Scientist: The target is methylmalonyl-CoA mutase from Amycolatopsis, possibly just one domain: MNREVTRVVLAVMGDGDVERATAFARVLRDAGAEVIFTGVLATVADVLATVDQEDPRALVVTGVGEEDIVEFGVPLFVFGEPSQPVARDGAVVLGTDWDEAAEAVLSARFHTAEAPPDRAR

The starting nanobody, numbered sequentially like the target, is: QVQLVESGGGLVQPGGSLRLSCAASGIISSILVMGWYRQAPGKQRELVARSFLSGRIEYADSVKGRFTISRDNDKSTVYLQMNSLKPEDTAVYYCNILTYTDRPGELQRSWGQGTQVTVSS

Backbone model:
Amino acid sequence: MNREVTRVVLAVMGDGDVERATAFARVLRDAGAEVIFTGVLATVADVLATVDQEDPRALVVTGVGEEDIVEFGVPLFVFGEPSQPVARDGAVVLGTDWDEAAEAVLSARFHTAEAPPDRAR
Amino acid sequence: QVQLVESGGGLVQPGGSLRLSCAASGIISSILVMGWYRQAPGKQRELVARSFLSGRIEYADSVKGRFTISRDNDKSTVYLQMNSLKPEDTAVYYCNILTYTDRPGELQRSWGQGTQVTVSS
């Protein structure tokens, strides 16, 4: 593991799949993330408050609709739900391969044009 | 637009060795996962080995101890050293990568053209 520990907020909204979210939290932790798993939150405002409080590097959310996609101030990731397409501007849609999904979340700060190639490993 | 150039396949006797190479080029912000898949006649494509940016490596059970994946990040190249080859390893081998593009938050999966590996006495 050659990168700094990444703090991730993982939230479930509405009728999102808690069991899948719990399993993904485990995958993220096994990959070296510090995961703050909120459980089920009722509103986008609750998610925003959690992001403000925890100051994470990334936010992962399931159970969101298009109207729930707002500016959270951090890179946003959503689960790829076959029955709930969320491929919207402002969010990265995660596929079903959990290990690749975790890598995408943990590398979020590296996908900008100013990505950290100047950072020693 | 990512291009993958594969090389190193061929015909080899059982117990022999081959080394596959795959070089990635094009517009890439970061390469999250580099790996090799194979597809034998009449079978589904299966994972052989993959290397995560984090340094984690995954092998299929059938190749553990015989195959070694490695990567050269400076050259955006992944290698597969295949030792103690068996007739059951006969397949088309495909390079696969998962990348962030130069667009914020955009993930892209790219496949190589495939290279034939034939293990025959």

Colleague: Every structure and every effect on binding here comes from computation, not measurement.

Scientist: What does F52P+L53F do in the binder's CDR2?

Colleague: F52 rests against target D99, E100 and E103, and the backbone of L53 hydrogen-bonds to that same E103. The mutant is predicted to bind far worse, with no reliable placement on the target. Proline removes a broad ring and may distort the loop, but either mutation could be responsible.

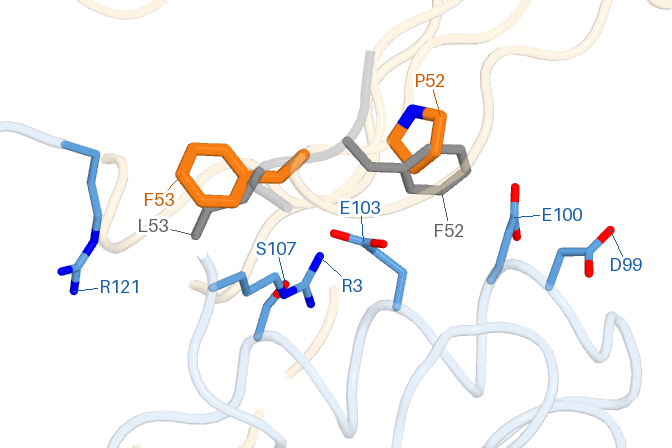
F52P+L53F near target D99, E100 and E103, with old side chains gray, new ones orange and target residues blue. Only one of the repeated predictions is pictured each time, with dashes for its possible hydrogen bonds; only those that persist from model to model count as bonds in the text.

Scientist: And Y100Q, in CDR3?

Colleague: The binder's Y100 lies against target A104 and S107 and hydrogen-bonds to the A104 backbone. Glutamine is expected to hurt greatly, and no convincing complex emerges. It can still form hydrogen bonds, so the missing aromatic ring is the likelier cause.

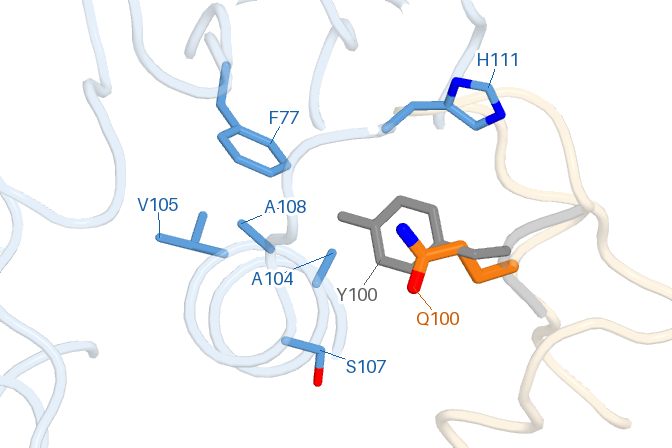
Y100Q beside target A104 and S107.

Scientist: What about I28W+R103K?

Colleague: Neither the binder's I28 in CDR1 nor its R103 in CDR3 touches the target consistently. The pair is predicted to strengthen binding and becomes the incumbent, the design to beat. W28 meets target A115 and R119, with a backbone hydrogen bond to the latter, while K103 stays free. The binder shifts, and its Y100 and L107 stop packing against target A104. Tryptophan's broad surface may explain the gain, but neither mutation is tested alone.

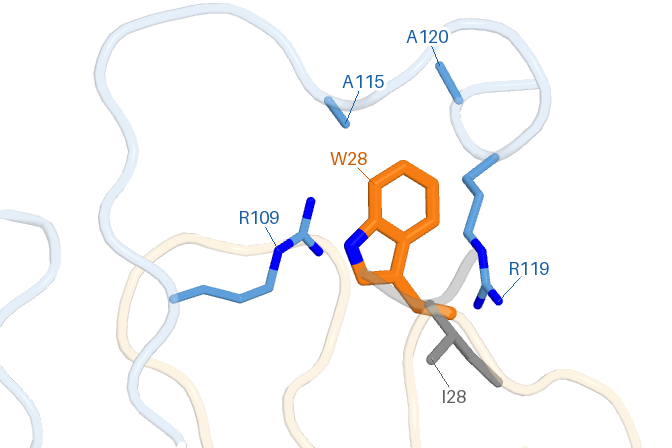
I28W with target A115 and R119.

Scientist: How does Y100F fare on that background?

Colleague: The binder's tyrosine still hydrogen-bonds to the target's A104 backbone. Phenylalanine ranks about the same, so the incumbent stays. It gives up that bond and leans on target V92, suggesting that the ring matters more than the hydroxyl.

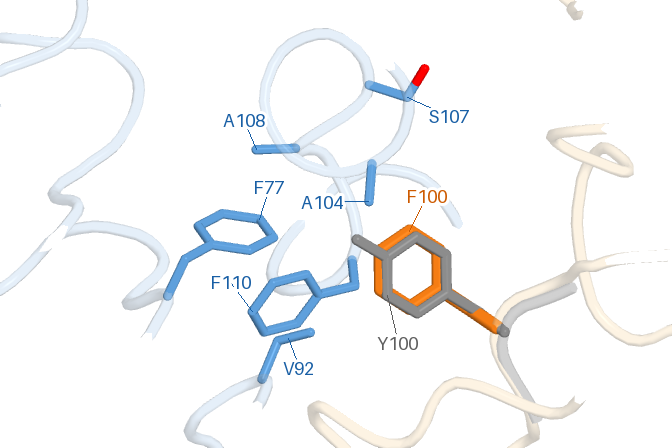
Y100F near target V92 and A104.

Scientist: What happens with S30V+Y100D?

Colleague: The binder's S30, in CDR1, only grazes target R119, while its Y100 has the bond to target A104. This mutant is far inferior by the score and finds no dependable binding position. Replacing the ring with a charge probably suits this largely nonpolar patch poorly, though valine may contribute.

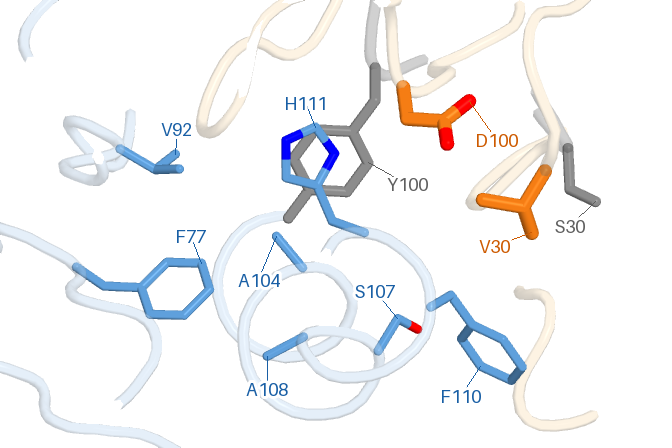
S30V+Y100D, with target F77, A104 and F110.

Scientist: And S54R, in CDR2?

Colleague: The binder's S54 hydrogen-bonds to target E103 through both backbone and side chain. Arginine is expected to help, and joins the incumbent. It keeps the backbone bond, lies along target E103 and L106, and hydrogen-bonds to the backbone of target A31. Its length apparently supplies both packing surface and a polar tip that reaches beyond serine's range.

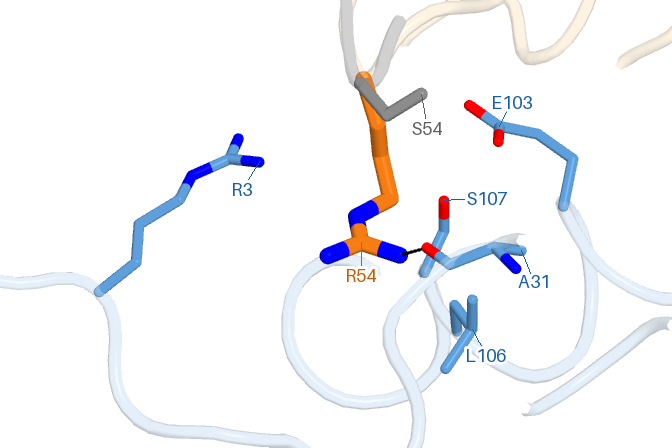
S54R among target A31, E103 and L106.

Scientist: What if that position changes again, with R54I?

Colleague: That replaces the arginine spanning target E103, L106 and A31. The mutant ranks worse, so arginine stays. The binder moves, and isoleucine keeps the backbone bond and packing at target E103 but reaches neither of the others. Nonpolar bulk alone seems insufficient.

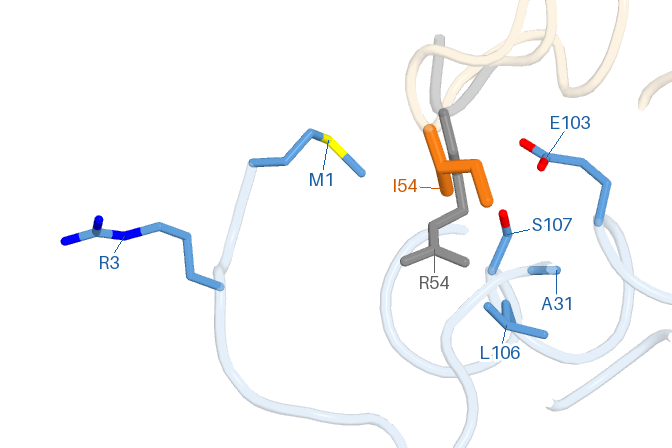
R54I with target A31, E103 and L106.

Scientist: What does R109Y do in CDR3?

Colleague: The binder's R109 forms a salt bridge with target E100. Tyrosine is predicted to weaken binding and is dropped. It touches and hydrogen-bonds to that glutamate, and a shift returns the binder's L107 to target A104. Presumably these contacts cannot make up for the lost charge pair.

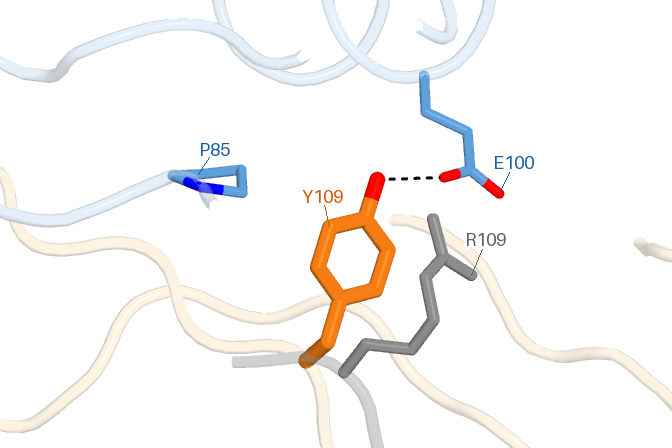
R109Y beside target E100.

Scientist: And S30P?

Colleague: The binder's S30 has no lasting contact at this stage. The proline mutant is superior by the score and takes over as incumbent. P30 settles against target F110. As the binder shifts, its L53 and Y100 also reach that ring, and Y100 packs on target A104 again, although the binder's L32 leaves target E103. Proline may stiffen CDR1 and help gather a nonpolar cluster.

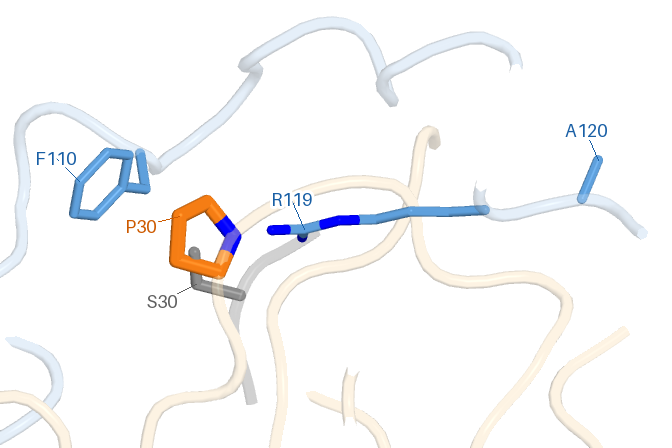
S30P next to target F110.

Scientist: How about E58N+Y100F?

Colleague: The binder's E58, in CDR2, sits near the like-charged target D99. Its Y100 now touches target F77, A104, F110 and H111, keeping the A104 backbone bond. Predicted binding is essentially unchanged, and neither mutation is kept. N58 makes no stable contact, while F100 loses the bond, preserves the packing and adds target S107. Removing the possible repulsion brings no evident benefit in this pair.

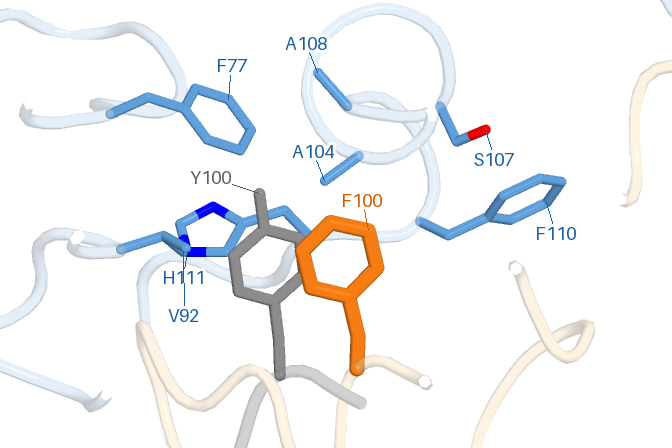
Y100F, from E58N+Y100F, among target F77, A104, F110 and H111.

Scientist: And Y100F alone on this incumbent?

Colleague: It replaces the same tyrosine, nestled among target F77, A104, F110 and H111. The mutant ranks level, so tyrosine remains. Phenylalanine again holds those neighbors and adds target S107 without the hydrogen bond. By comparison, E58N appears to have been neutral too.

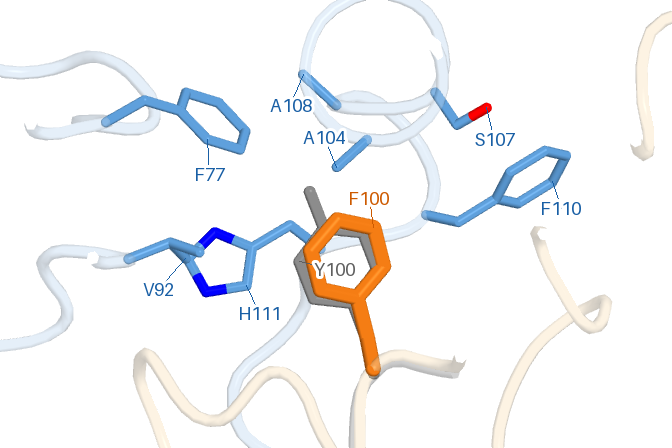
Y100F with target F77, A104, S107, F110 and H111.

Scientist: What about D102R, in CDR3?

Colleague: The binder's D102 has no regular partner on the target. Reversing its charge is expected neither to help nor to hurt, and is not adopted. Arginine touches target P116, a contact that seems to add little.

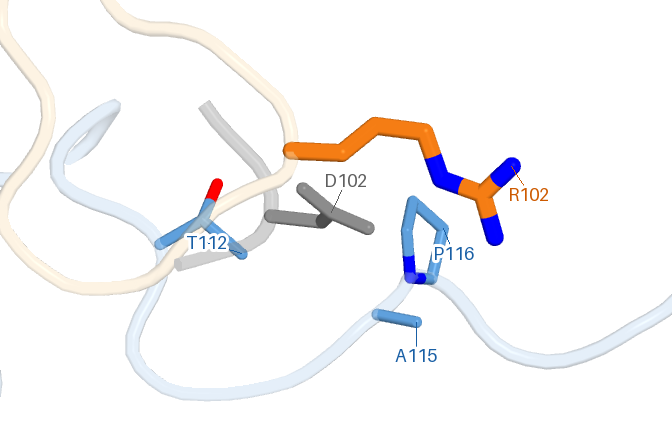
D102R near target P116.

Scientist: What does L53P do?

Colleague: The binder's L53 packs against target F110 and hydrogen-bonds through its backbone to target E103. Proline is predicted to weaken binding sharply. It touches that glutamate but loses both original interactions. The binder's R54 also loses its bond and packing there, and R56 stops packing against target D99. Proline has no backbone NH to donate, which probably unseats this stretch of CDR2.

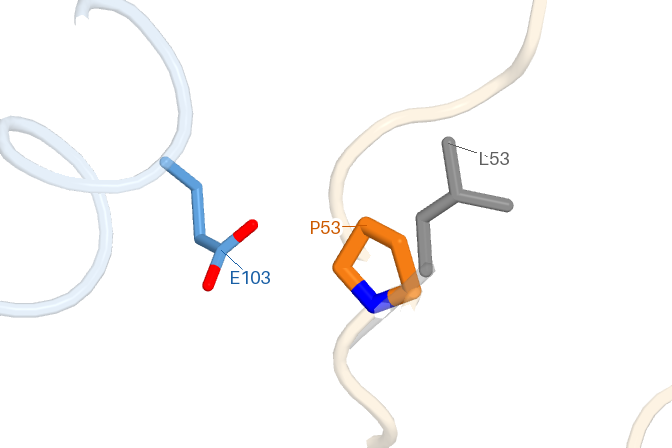
L53P at target E103, with the old binder overlaid on the new pose.

Scientist: And P30R+D102R?

Colleague: The binder's P30 rests on target F110, while its D102 is unengaged. The mutant ranks worse than the incumbent. Neither arginine finds a steady partner, though the binder's L32 regains target E103. Since D102R alone is neutral, losing the proline's packing is the likelier cause.

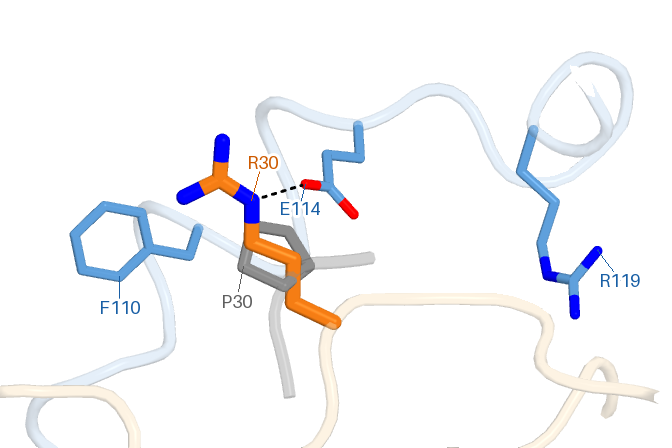
P30R, from P30R+D102R, near target F110.

Scientist: How does R50K compare?

Colleague: The binder's R50, in CDR2, forms salt bridges with target D97 and E100. Lysine is predicted to bind about equally well, leaving the incumbent in place. Both bridges survive, so positive charge seems to matter more than the exact side chain.

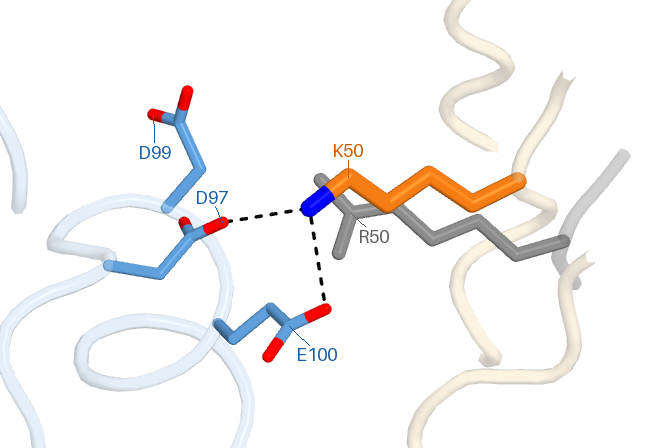
R50K facing target D97 and E100.

Scientist: What about combining Y100F+D102R?

Colleague: The binder's Y100 has its A104 backbone bond and packing around target F110, and its D102 is free. The combination is comparable by the score and is not kept. F100 packs as before without the bond, and R102 has no consistent contact. Two neutral mutations evidently remain neutral together.

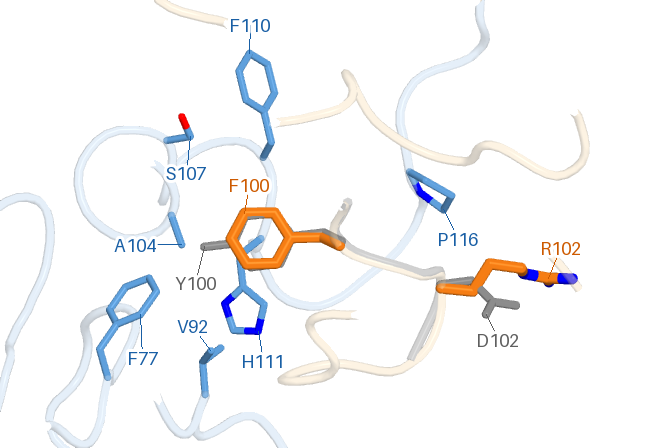
Y100F+D102R with target F77, A104, F110 and P116.

Scientist: And Y100L+G105E?

Colleague: The binder's Y100 sits among target F77, A104, F110 and H111, while its G105, also in CDR3, brushes target G90, A91, V92 and H111. The mutant is predicted to bind worse. L100 touches only target V92, and E105 makes just glancing contact. The binder shifts, bringing its L107 onto target L94 but taking P30 and L53 off target F110. Leucine may be unable to support the cluster as a ring does, though the glutamate could share the blame.

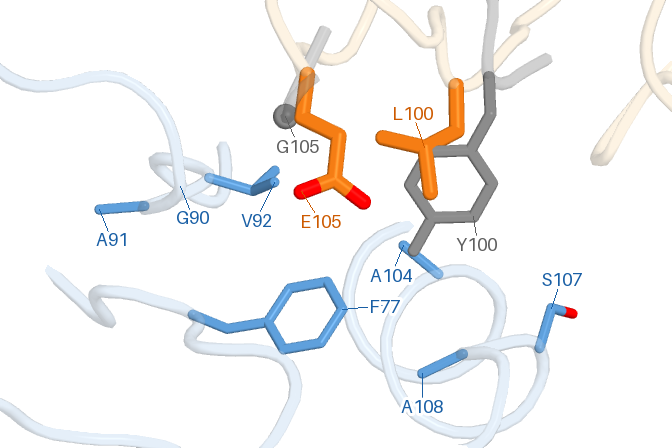
Y100L+G105E near target G90, A91, V92 and A104.

Scientist: Which design comes out best overall?

Colleague: The incumbent, with I28W+S30P+S54R+R103K. It is predicted to bind far better than the starting nanobody, with moderate confidence in the modelled interface. W28's earlier contacts no longer feature there, so its lasting role is uncertain.

Its sequence is: QVQLVESGGGLVQPGGSLRLSCAASGIWSPILVMGWYRQAPGKQRELVARSFLRGRIEYADSVKGRFTISRDNDKSTVYLQMNSLKPEDTAVYYCNILTYTDKPGELQRSWGQGTQVTVSS

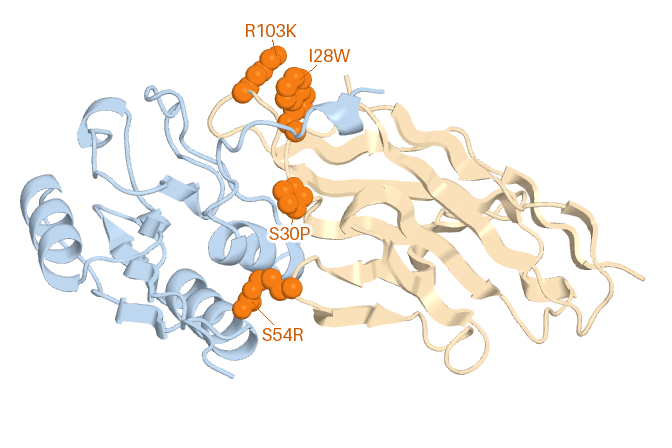
The final complex, with the target pale blue, the binder pale orange and side chains that differ from the start as orange spheres.

Scientist: So what does this target want from a binder?

Colleague: The predictions favor positive charges facing target D97, D99 and E100: arginine or lysine at binder position 50, and arginine at 109. The binder's R56 also pairs with target D99, though it is never varied. Target E103 calls for an intact CDR2 backbone, with F52 packed alongside and a long, polar-tipped arginine at 54 reaching target L106 and A31.

Around target F77, A104 and F110, the predictions favor nonpolar packing from tyrosine or phenylalanine at binder position 100, proline at 30 and leucine at 53. They argue against proline at 53, isoleucine in place of arginine at 54, and losing either the charge at 109 or the aromatic ring at 100.